User: A phenylalanine on a helix marks this site on thiamine diphosphokinase from Coriobacteriia. How does a 65-residue minibinder sit against it?

The target sequence: MRRAALVGAVDFNADHYAKQDIHCTIAVDGGYAQLERAGIKPDIALGDFDSLGYVPTLGSTRVFPPIKDETDMELACRAAREEGCDELLLYGCLSRRLDHTIANLQLLAGLASFGVRAFGIGDTFAITALSAQGVRRIDFEAFDPTPLDEGSYGRCISVFACGGPADCVTEQGLAYTLEHEPLRNDISRGVSNEFTGTEASVLVESGSLLVCFPLGAWEHIKR

The starting binder: GMTRKEKVVEYLKGQSPRYNRFLEVVENNPENGLSKEFLLEAFEFMTLDEKRIEDFEEFLDEVYG

In silico complex, binder last:
């Protein structure tokens, strides 16, 4: 398994990044400035550097211009896949600009349907997508959830149907169990759940989900 | 003869190991869930080379009519 880091312009979690085994680091637009401040040299940089008024001195870094009708984060995903990366970590793209956050959540969902596991990494949370067609489940090892109580999200793992209703969802090993149950894509029922410390899983067999969880659970994801 | 799904599987196996996750998607889904549009979109998200995308689209045109 090879992992890529795709780094955007806002609120880069450099501490999380530093603990990961990253095969390929991709700067997306203003993300190269975030990486530079953190002392990290990207392998690939994407963006309209002519509009920025300079081309960064990146040495061996490959630079790609924007592509018409694609976002630079979409191009970064394609570049990461060309590099043979099986898992994508999207940093610096889930805060401050709500419209960009929504677009990146839609990208996660598309990638899941194509069989590409991707995570949006925030300061205290992670978010991923599941699709019955592709990446359909996430599993967590048993772990002591007590340290999560110090974080802003506590033990909360939130599951949202996306793109429409999810007709067959299983959530096991969490405070609330679902077995082959529908999950509506409105805001009312079934969204919030909690880690209990046993092995846990979320599975979708019809439809798509977004799964948001405290970053302290990251190290306990089964690979 | 070979089904559309089987032809797509054979094509992807002839490419690069980087398509292995997509190959799993194709193998694990029923043929009626694998539209030409879906397959092309997924391949585009995994490929930078426009010529390679064009070749795949041409292949899908032959398979799907």
């Amino acid at each position: 398994m090879r992992r890529a880091a795709l780094v955007g312009a806002v609120d880069f979690n450099a501490d999380h990044y530093a603990k990961q085994d990253i095969h390929c680091t991709i700067a997306v637009d203003g993300g190269y400035a975030q990486l530079e401040r953190a002392g990290i040299k990207p392998d690939i940089a994407l963006g309209d550097f002519d509009s920025l008024g300079y081309v960064p001195t990146l040495g061996s870094t490959r630079v790609f211009p924007p592509i018409k009708d694609e976002t630079d984060m979409e191009l970064a995903c394609r570049a990461a896949r060309e590099e043979g990366c099986d898992e994508l970590l999207l940093y610096g793209c889930l805060s401050r600009r709500l419209d960009h956050t929504i677009a990146n959540l839609q990208l996660l969902a598309g990638l899941a349907s194509f069989g590409v596991r991707a995570f949006g990494i925030g300061d205290t949370f992670a978010i991923t997508a599941l699709s019955a067609q592709g990446v359909r489940r996430i599993d967590f090892e048993a772990f002591d959830p007590t340290p999560l109580d110090e974080g802003s999200y506590g033990r909360c793992i939130s599951v949202f149907a996306c793109g429409g209703p999810a007709d067959c969802v299983t959530e096991q090993g969490l405070a609330y169990t679902l077995e082959h149950e529908p999950l509506r894509n409105d805001i009312s029922r079934g969204v919030s759940n909690e880690f209990t410390g046993t092995e846990a899983s979320v599975l979708v067999e019809s439809g798509s989900l977004l799964v948001c969880f405290p970053l302290g659970a990251w190290e306990h994801i089964k690979r | 003869g070979m089904t559309r799904k089987e032809k797509v599987v054979e094509y992807l196996k002839g490419q690069s190991p980087r398509y292995n996750r997509f190959l799993e998607v194709v193998e694990n889904n029923p043929e009626n869930g694998l539209s030409k549009e879906f397959l092309l979109e997924a391949f585009e998200f995994m490929t930078l080379d426009e010529k390679r995308i064009e070749d795949f689209e041409e292949f899908l045109d032959e398979v799907y009519g």

Model: The structures and binding effects here, however plausible, are computed rather than measured. That phenylalanine is the target's Phe114, and the binder's third helix gathers around it with Phe38, Glu41, Ala42, Phe45 and Met46. Binder loops reach the target's Arg78, Arg81, Glu82 and Gln133. Each trial mutates the running best, initially this starting binder.

User: Estimate whether tryptophan in place of Phe22 improves, impairs, or maintains binding.

Model: It likely impairs binding, so the start stays. Phe22, in the second helix, only grazes target Phe114, and with tryptophan no reliable bound arrangement emerges. The larger ring may be hard to accommodate.

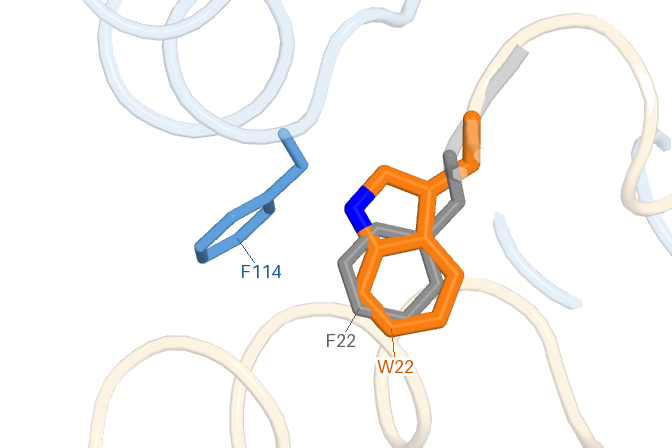
Tryptophan in place of Phe22 near target Phe114, with the old side chain gray, the new one orange and the target blue. Throughout, dashed lines are the polar contacts of just the one model drawn; a bond that most other predictions lack is treated as absent in the text.

User: Does arginine in place of Glu44 leave binding unchanged?

Model: No, predicted binding rises greatly, and this becomes the running best. Either residue at this third-helix position hydrogen-bonds through its backbone to target Arg78. Elsewhere, binder Phe45 gains contact with target Cys77 and Arg78, and binder Met46 with target Val116, while binder Arg18 stops packing against target Glu82. The charge reversal may let the helix settle more snugly.

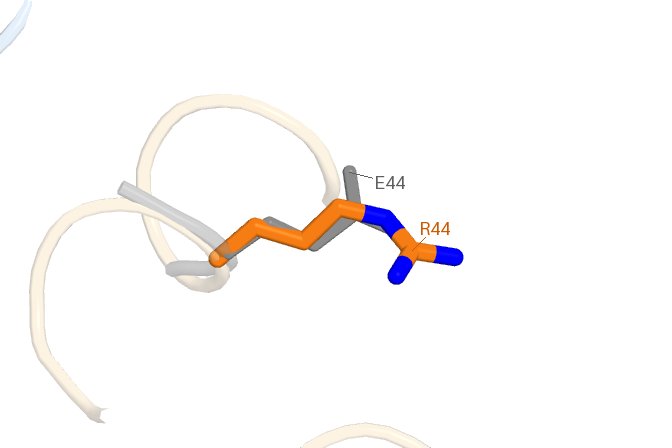
Arginine in place of Glu44, with no target residue near enough to draw.

User: Is the variant with methionine in place of Asn29 and aspartate in place of Glu31 a stronger binder than the running best?

Model: No, it is predicted to be far weaker and is dropped. In a binder loop, Asn29 rests against target Gln133 and hydrogen-bonds to its backbone, while Glu31 has no lasting contact. The variant cannot be placed with confidence. Losing the asparagine amide is a plausible cause, but the two mutations are not separated.

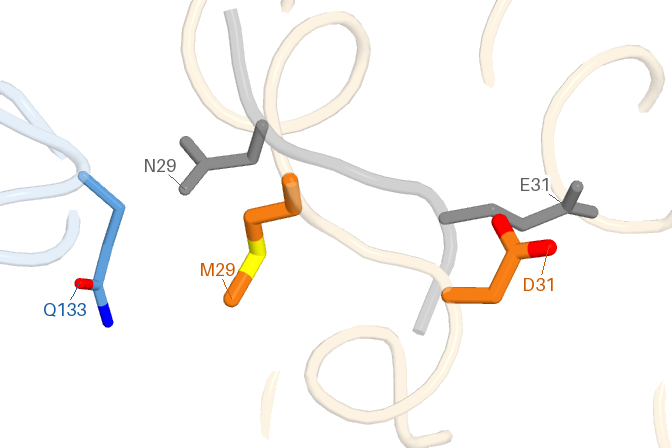
Methionine in place of Asn29 and aspartate in place of Glu31, with target Gln133.

User: Does lysine in place of Glu41 reduce binding to the target?

Model: No, it increases predicted binding and is carried forward. Both side chains lie against target Phe114 from the third helix, and binder Phe45 loses its contact with target Arg78. The contacts do not explain the gain, though lysine's long, positively charged chain might suit an aromatic neighbor.

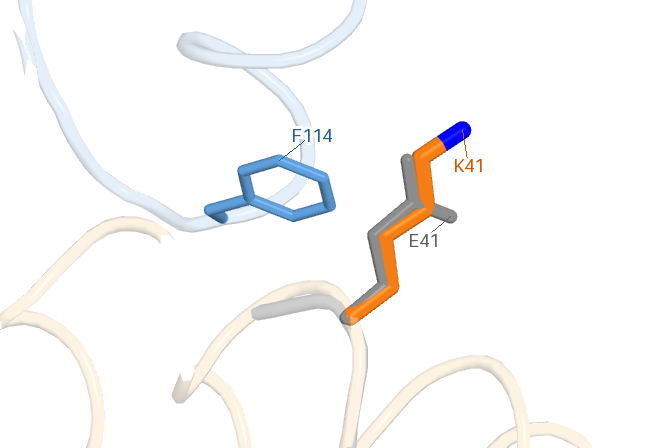
Lysine in place of Glu41, beside target Phe114.

User: Does phenylalanine in place of Leu48 enhance binding?

Model: No, it sharply reduces modelled binding, so leucine stays. This loop leucine nestles among target Phe64, Arg78, Ala79 and Glu82. Phenylalanine keeps the backbone hydrogen bond to Glu82 but trades Phe64 for target Leu75. Despite gains elsewhere, including a salt bridge from binder Arg21 to target Asp86, binder Met46 loses target Val116. The rigid ring may shift the fit.

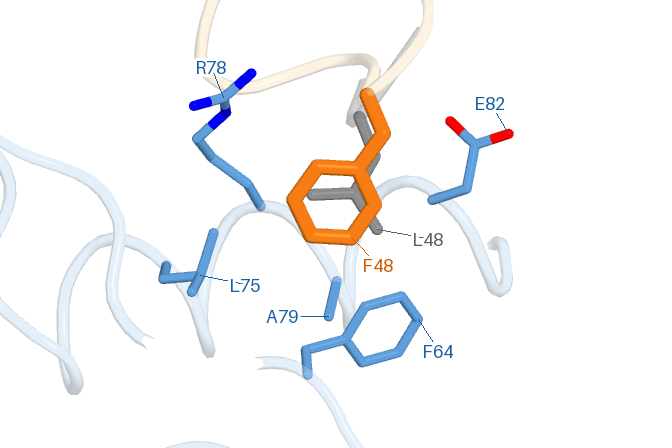
Phenylalanine in place of Leu48, among target Phe64, Leu75, Arg78, Ala79 and Glu82.

User: Would isoleucine in place of Phe45 make the design bind any differently from the running best?

Model: No, essentially no differently in the prediction, and phenylalanine is retained. From the third helix, its ring reaches target Glu74, Cys77, Leu107, Leu111 and Phe114. Isoleucine keeps Cys77 and Phe114 and adds target Arg78, while binder Met46 picks up target Arg81. A smaller hydrophobic residue apparently suffices.

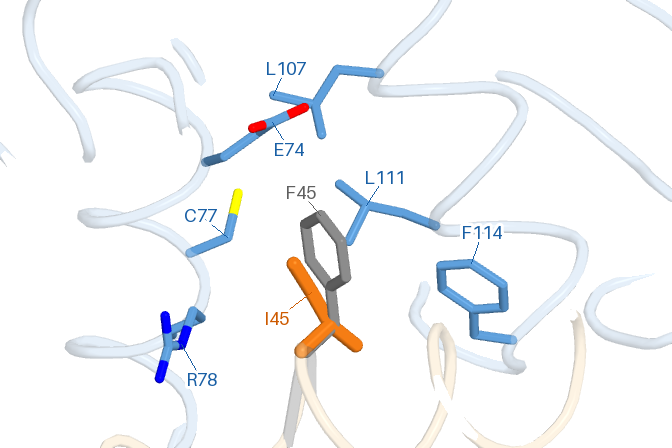
Isoleucine in place of Phe45, with target Glu74, Cys77, Arg78, Leu107, Leu111 and Phe114.

User: Estimate whether aspartate in place of Asn29, with asparagine in place of Ile53, improves, impairs, or maintains binding.

Model: The pair likely impairs it and is not kept. Binder position 29 lets go of target Gln133, and binder Gly33 loses its backbone hydrogen bond there too, although binder Val25 gains contact. Position 53, in the fourth helix, only brushes target Arg78 either way. The loop seems the likelier cause, but this trial cannot isolate it.

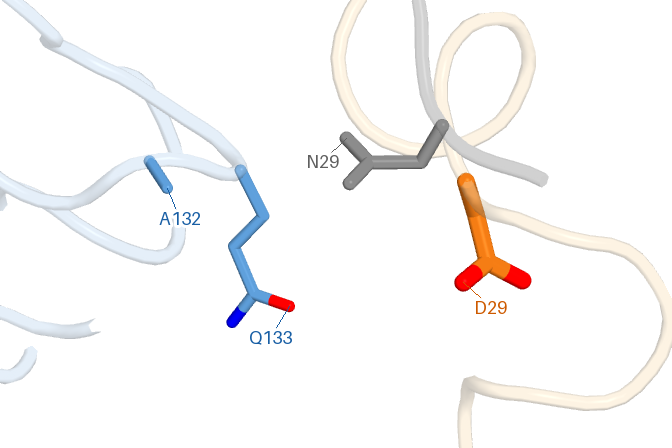
Aspartate in place of Asn29, near target Ala132 and Gln133.

User: Does isoleucine in place of Arg44 leave binding unchanged?

Model: No, computed binding goes down, so arginine stays. In the running best, Arg44 forms a salt bridge with target Glu70, despite lying near the like charge of target Arg78. Isoleucine packs against Arg78 and keeps the backbone bond to it, but forfeits the bridge. The binder's Met46, Thr47 and Glu50 also lose links to target Val116, Glu82 and Arg78, respectively. Added packing seems a poor exchange for these.

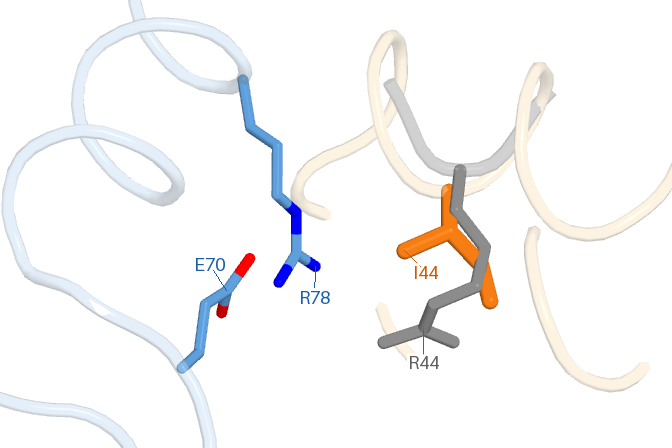
Isoleucine in place of Arg44, with target Glu70 and Arg78.

User: Is the variant with tryptophan in place of Leu48 a stronger binder than the running best?

Model: No, it is expected to be much weaker and is set aside. Tryptophan keeps all of leucine's partners and adds target Leu46 and Leu75, so the contacts alone do not explain the drop. Since phenylalanine also fares badly, this spot probably prefers a compact aliphatic side chain.

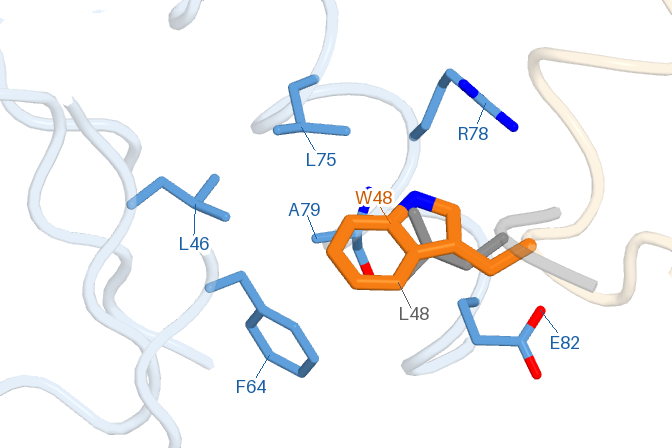
Tryptophan in place of Leu48, among target Leu46, Phe64, Leu75, Arg78, Ala79 and Glu82.

User: Does tyrosine in place of Thr47 reduce binding to the target?

Model: Yes, it greatly reduces predicted binding, and threonine remains. This loop residue hydrogen-bonds to target Glu82 and, through its backbone, to target Arg78. The tyrosine variant has no dependable placement. Its hydroxyl sits at the end of a large ring, presumably too far out to substitute for threonine's.

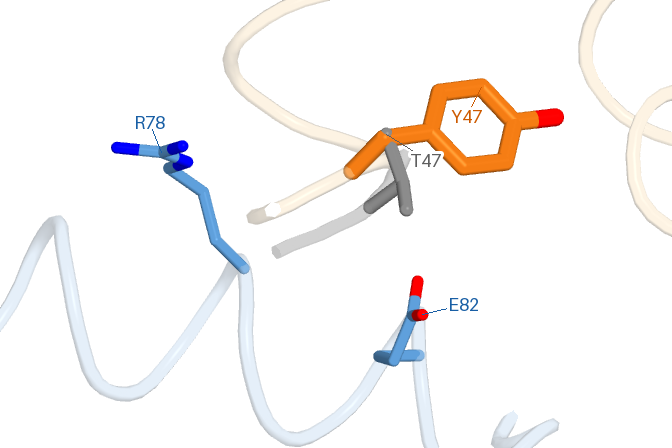
Tyrosine in place of Thr47, near target Arg78 and Glu82.

User: Does leucine in place of Phe38 enhance binding?

Model: No, modelled binding falls steeply, and the mutation is dropped. Phe38, in the third helix, spans target Ser113, Phe114 and Gln133. With leucine, the bound arrangement is uncertain. Hydrophobicity alone seems insufficient here, and the ring's reach and flat face may be needed.

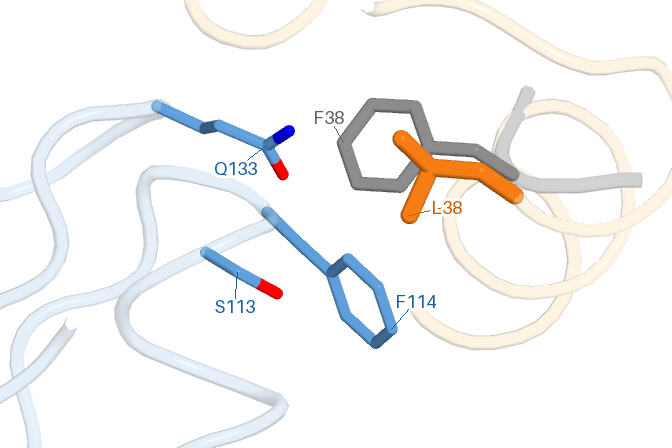
Leucine in place of Phe38, with target Ser113, Phe114 and Gln133.

User: Would isoleucine in place of Ala42, with valine in place of Ile53, make the design bind any differently?

Model: Yes, far more weakly by prediction, so neither is kept. Ala42 sits against target Phe114 from the third helix, whereas Ile53 hardly reaches target Arg78. No trustworthy complex emerges for the pair. A branched side chain at 42 could crowd Phe114, though valine may contribute.

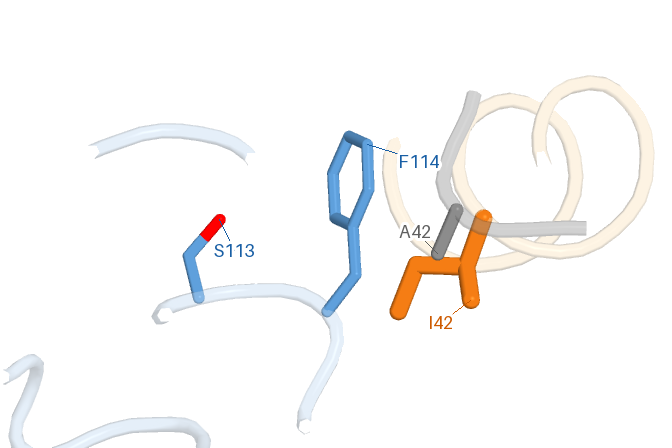
Isoleucine in place of Ala42, beside target Ser113 and Phe114.

User: Estimate whether aspartate in place of Thr47 improves, impairs, or maintains binding.

Model: It likely impairs binding severely, so threonine stays. The hydrogen bonds to target Arg78 and Glu82 disappear, and aspartate puts a negative charge beside Glu82. Binder Glu50 loses its salt bridge to Arg78 and binder Phe45 loses target Glu74, though binder Asn28 gains a backbone bond to target Arg136. Together with tyrosine's result, this suggests a need for something small, polar and uncharged.

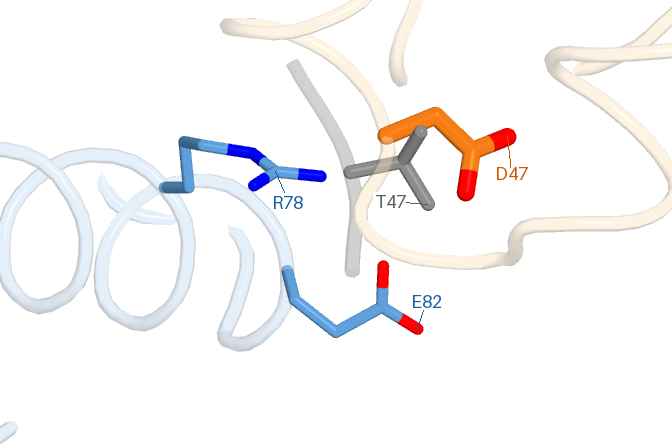
Aspartate in place of Thr47, near target Arg78 and Glu82.

User: Does phenylalanine in place of Arg18 leave binding unchanged?

Model: No, predicted binding goes down, and the running best stands. This loop position keeps its backbone hydrogen bond to target Arg81, but exchanges a salt bridge with target Glu82 for contact with target Gly84. The charge pair is probably worth more.

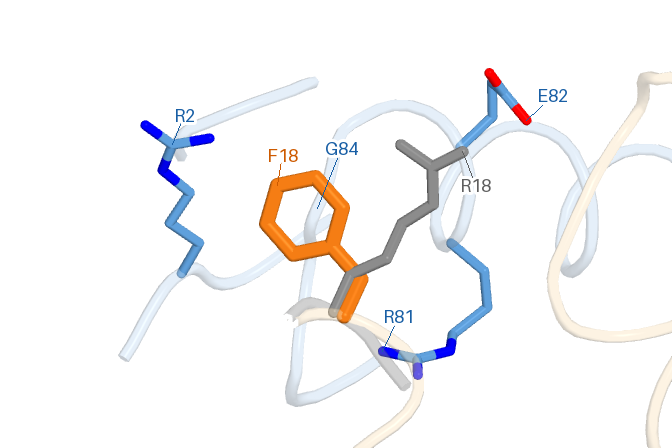
Phenylalanine in place of Arg18, with target Arg2, Arg81, Glu82 and Gly84.

User: Is the variant with only aspartate in place of Asn29 a stronger binder than the running best?

Model: No, it is computed to be weaker, so asparagine stays. Binder positions 29 and 33 again lose their hold on target Gln133, now with Ile53 untouched. Asparagine's side chain can donate a hydrogen bond to a backbone carbonyl, which neither aspartate's nor methionine's can, and that may explain the preference.

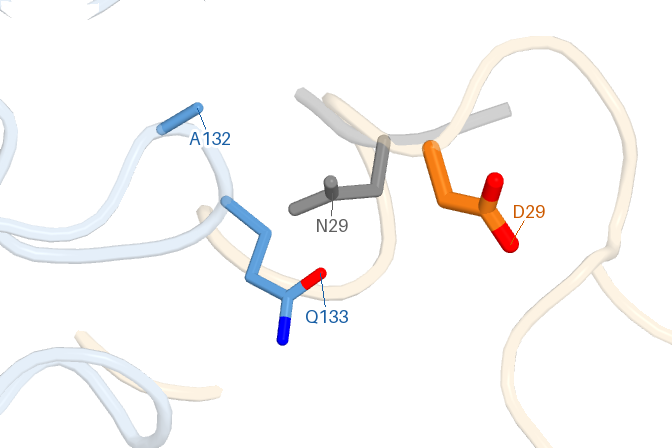
Aspartate in place of Asn29, with target Ala132 and Gln133.

User: Does lysine in place of Arg18, with leucine in place of Phe22, reduce binding to the target?

Model: No, the pair increases predicted binding and joins the running best. Lysine preserves the backbone bond to target Arg81 and the salt bridge with target Glu82. Leucine, like phenylalanine, only skims target Phe114. Binder Arg21 gains a salt bridge with target Asp86, which may help, but neither mutation can be credited alone.

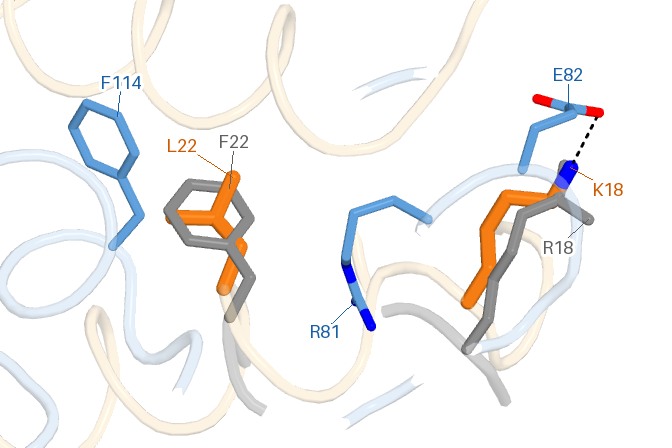
Lysine in place of Arg18 and leucine in place of Phe22, with target Arg81, Glu82 and Phe114.

User: Does isoleucine in place of Ala42, with aspartate in place of Ile53, enhance binding?

Model: No, it greatly reduces expected binding and is discarded. Ala42 touches target Phe114 and Ile53 lies at the fringe of target Arg78, but the variant cannot be reliably positioned. Both pairs containing isoleucine at 42 fare badly, which suggests crowding there, although that mutation is never tested alone.

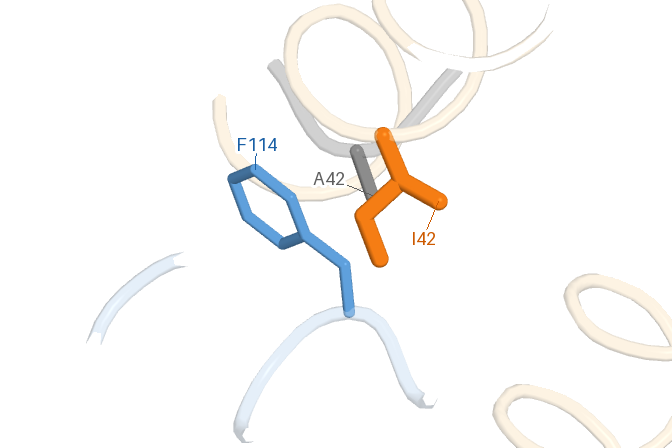
Isoleucine in place of Ala42, beside target Phe114.

User: Which design comes out best overall?

Model: It carries lysine in place of Arg18, leucine in place of Phe22, lysine in place of Glu41 and arginine in place of Glu44. It is predicted to bind far better than the start, with a confidently modelled interface.

Its sequence: GMTRKEKVVEYLKGQSPKYNRLLEVVENNPENGLSKEFLLKAFRFMTLDEKRIEDFEEFLDEVYG

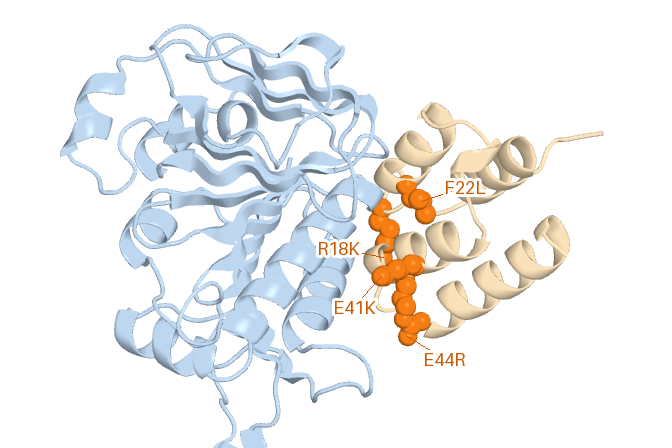
The whole final complex, with the target pale blue, the binder pale orange and side chains that differ from the start as orange spheres.

User: What does this target want from a binder?

Model: The predictions favor a close, largely hydrophobic fit around target Phe114. On the binder, that means phenylalanine at 38, probably a small residue at 42, and phenylalanine or isoleucine at 45, with Met46 alongside. Lysine at 41 and arginine at 44 are favored over glutamate, the latter strongly.

Along the target's Arg78 and Glu82, they favor a binder with positive charge at 18, threonine's small neutral hydroxyl at 47 and leucine at 48. Lysine at 18 does well together with leucine at 22. Facing target Gln133, they favor asparagine's amide at 29.

They argue against aromatic bulk at binder positions 18, 47 and 48, tryptophan at 22, negative charge at 29 or 47, and isoleucine at 44 and probably 42. A larger side chain can touch more of this target and still be predicted to bind it far more weakly.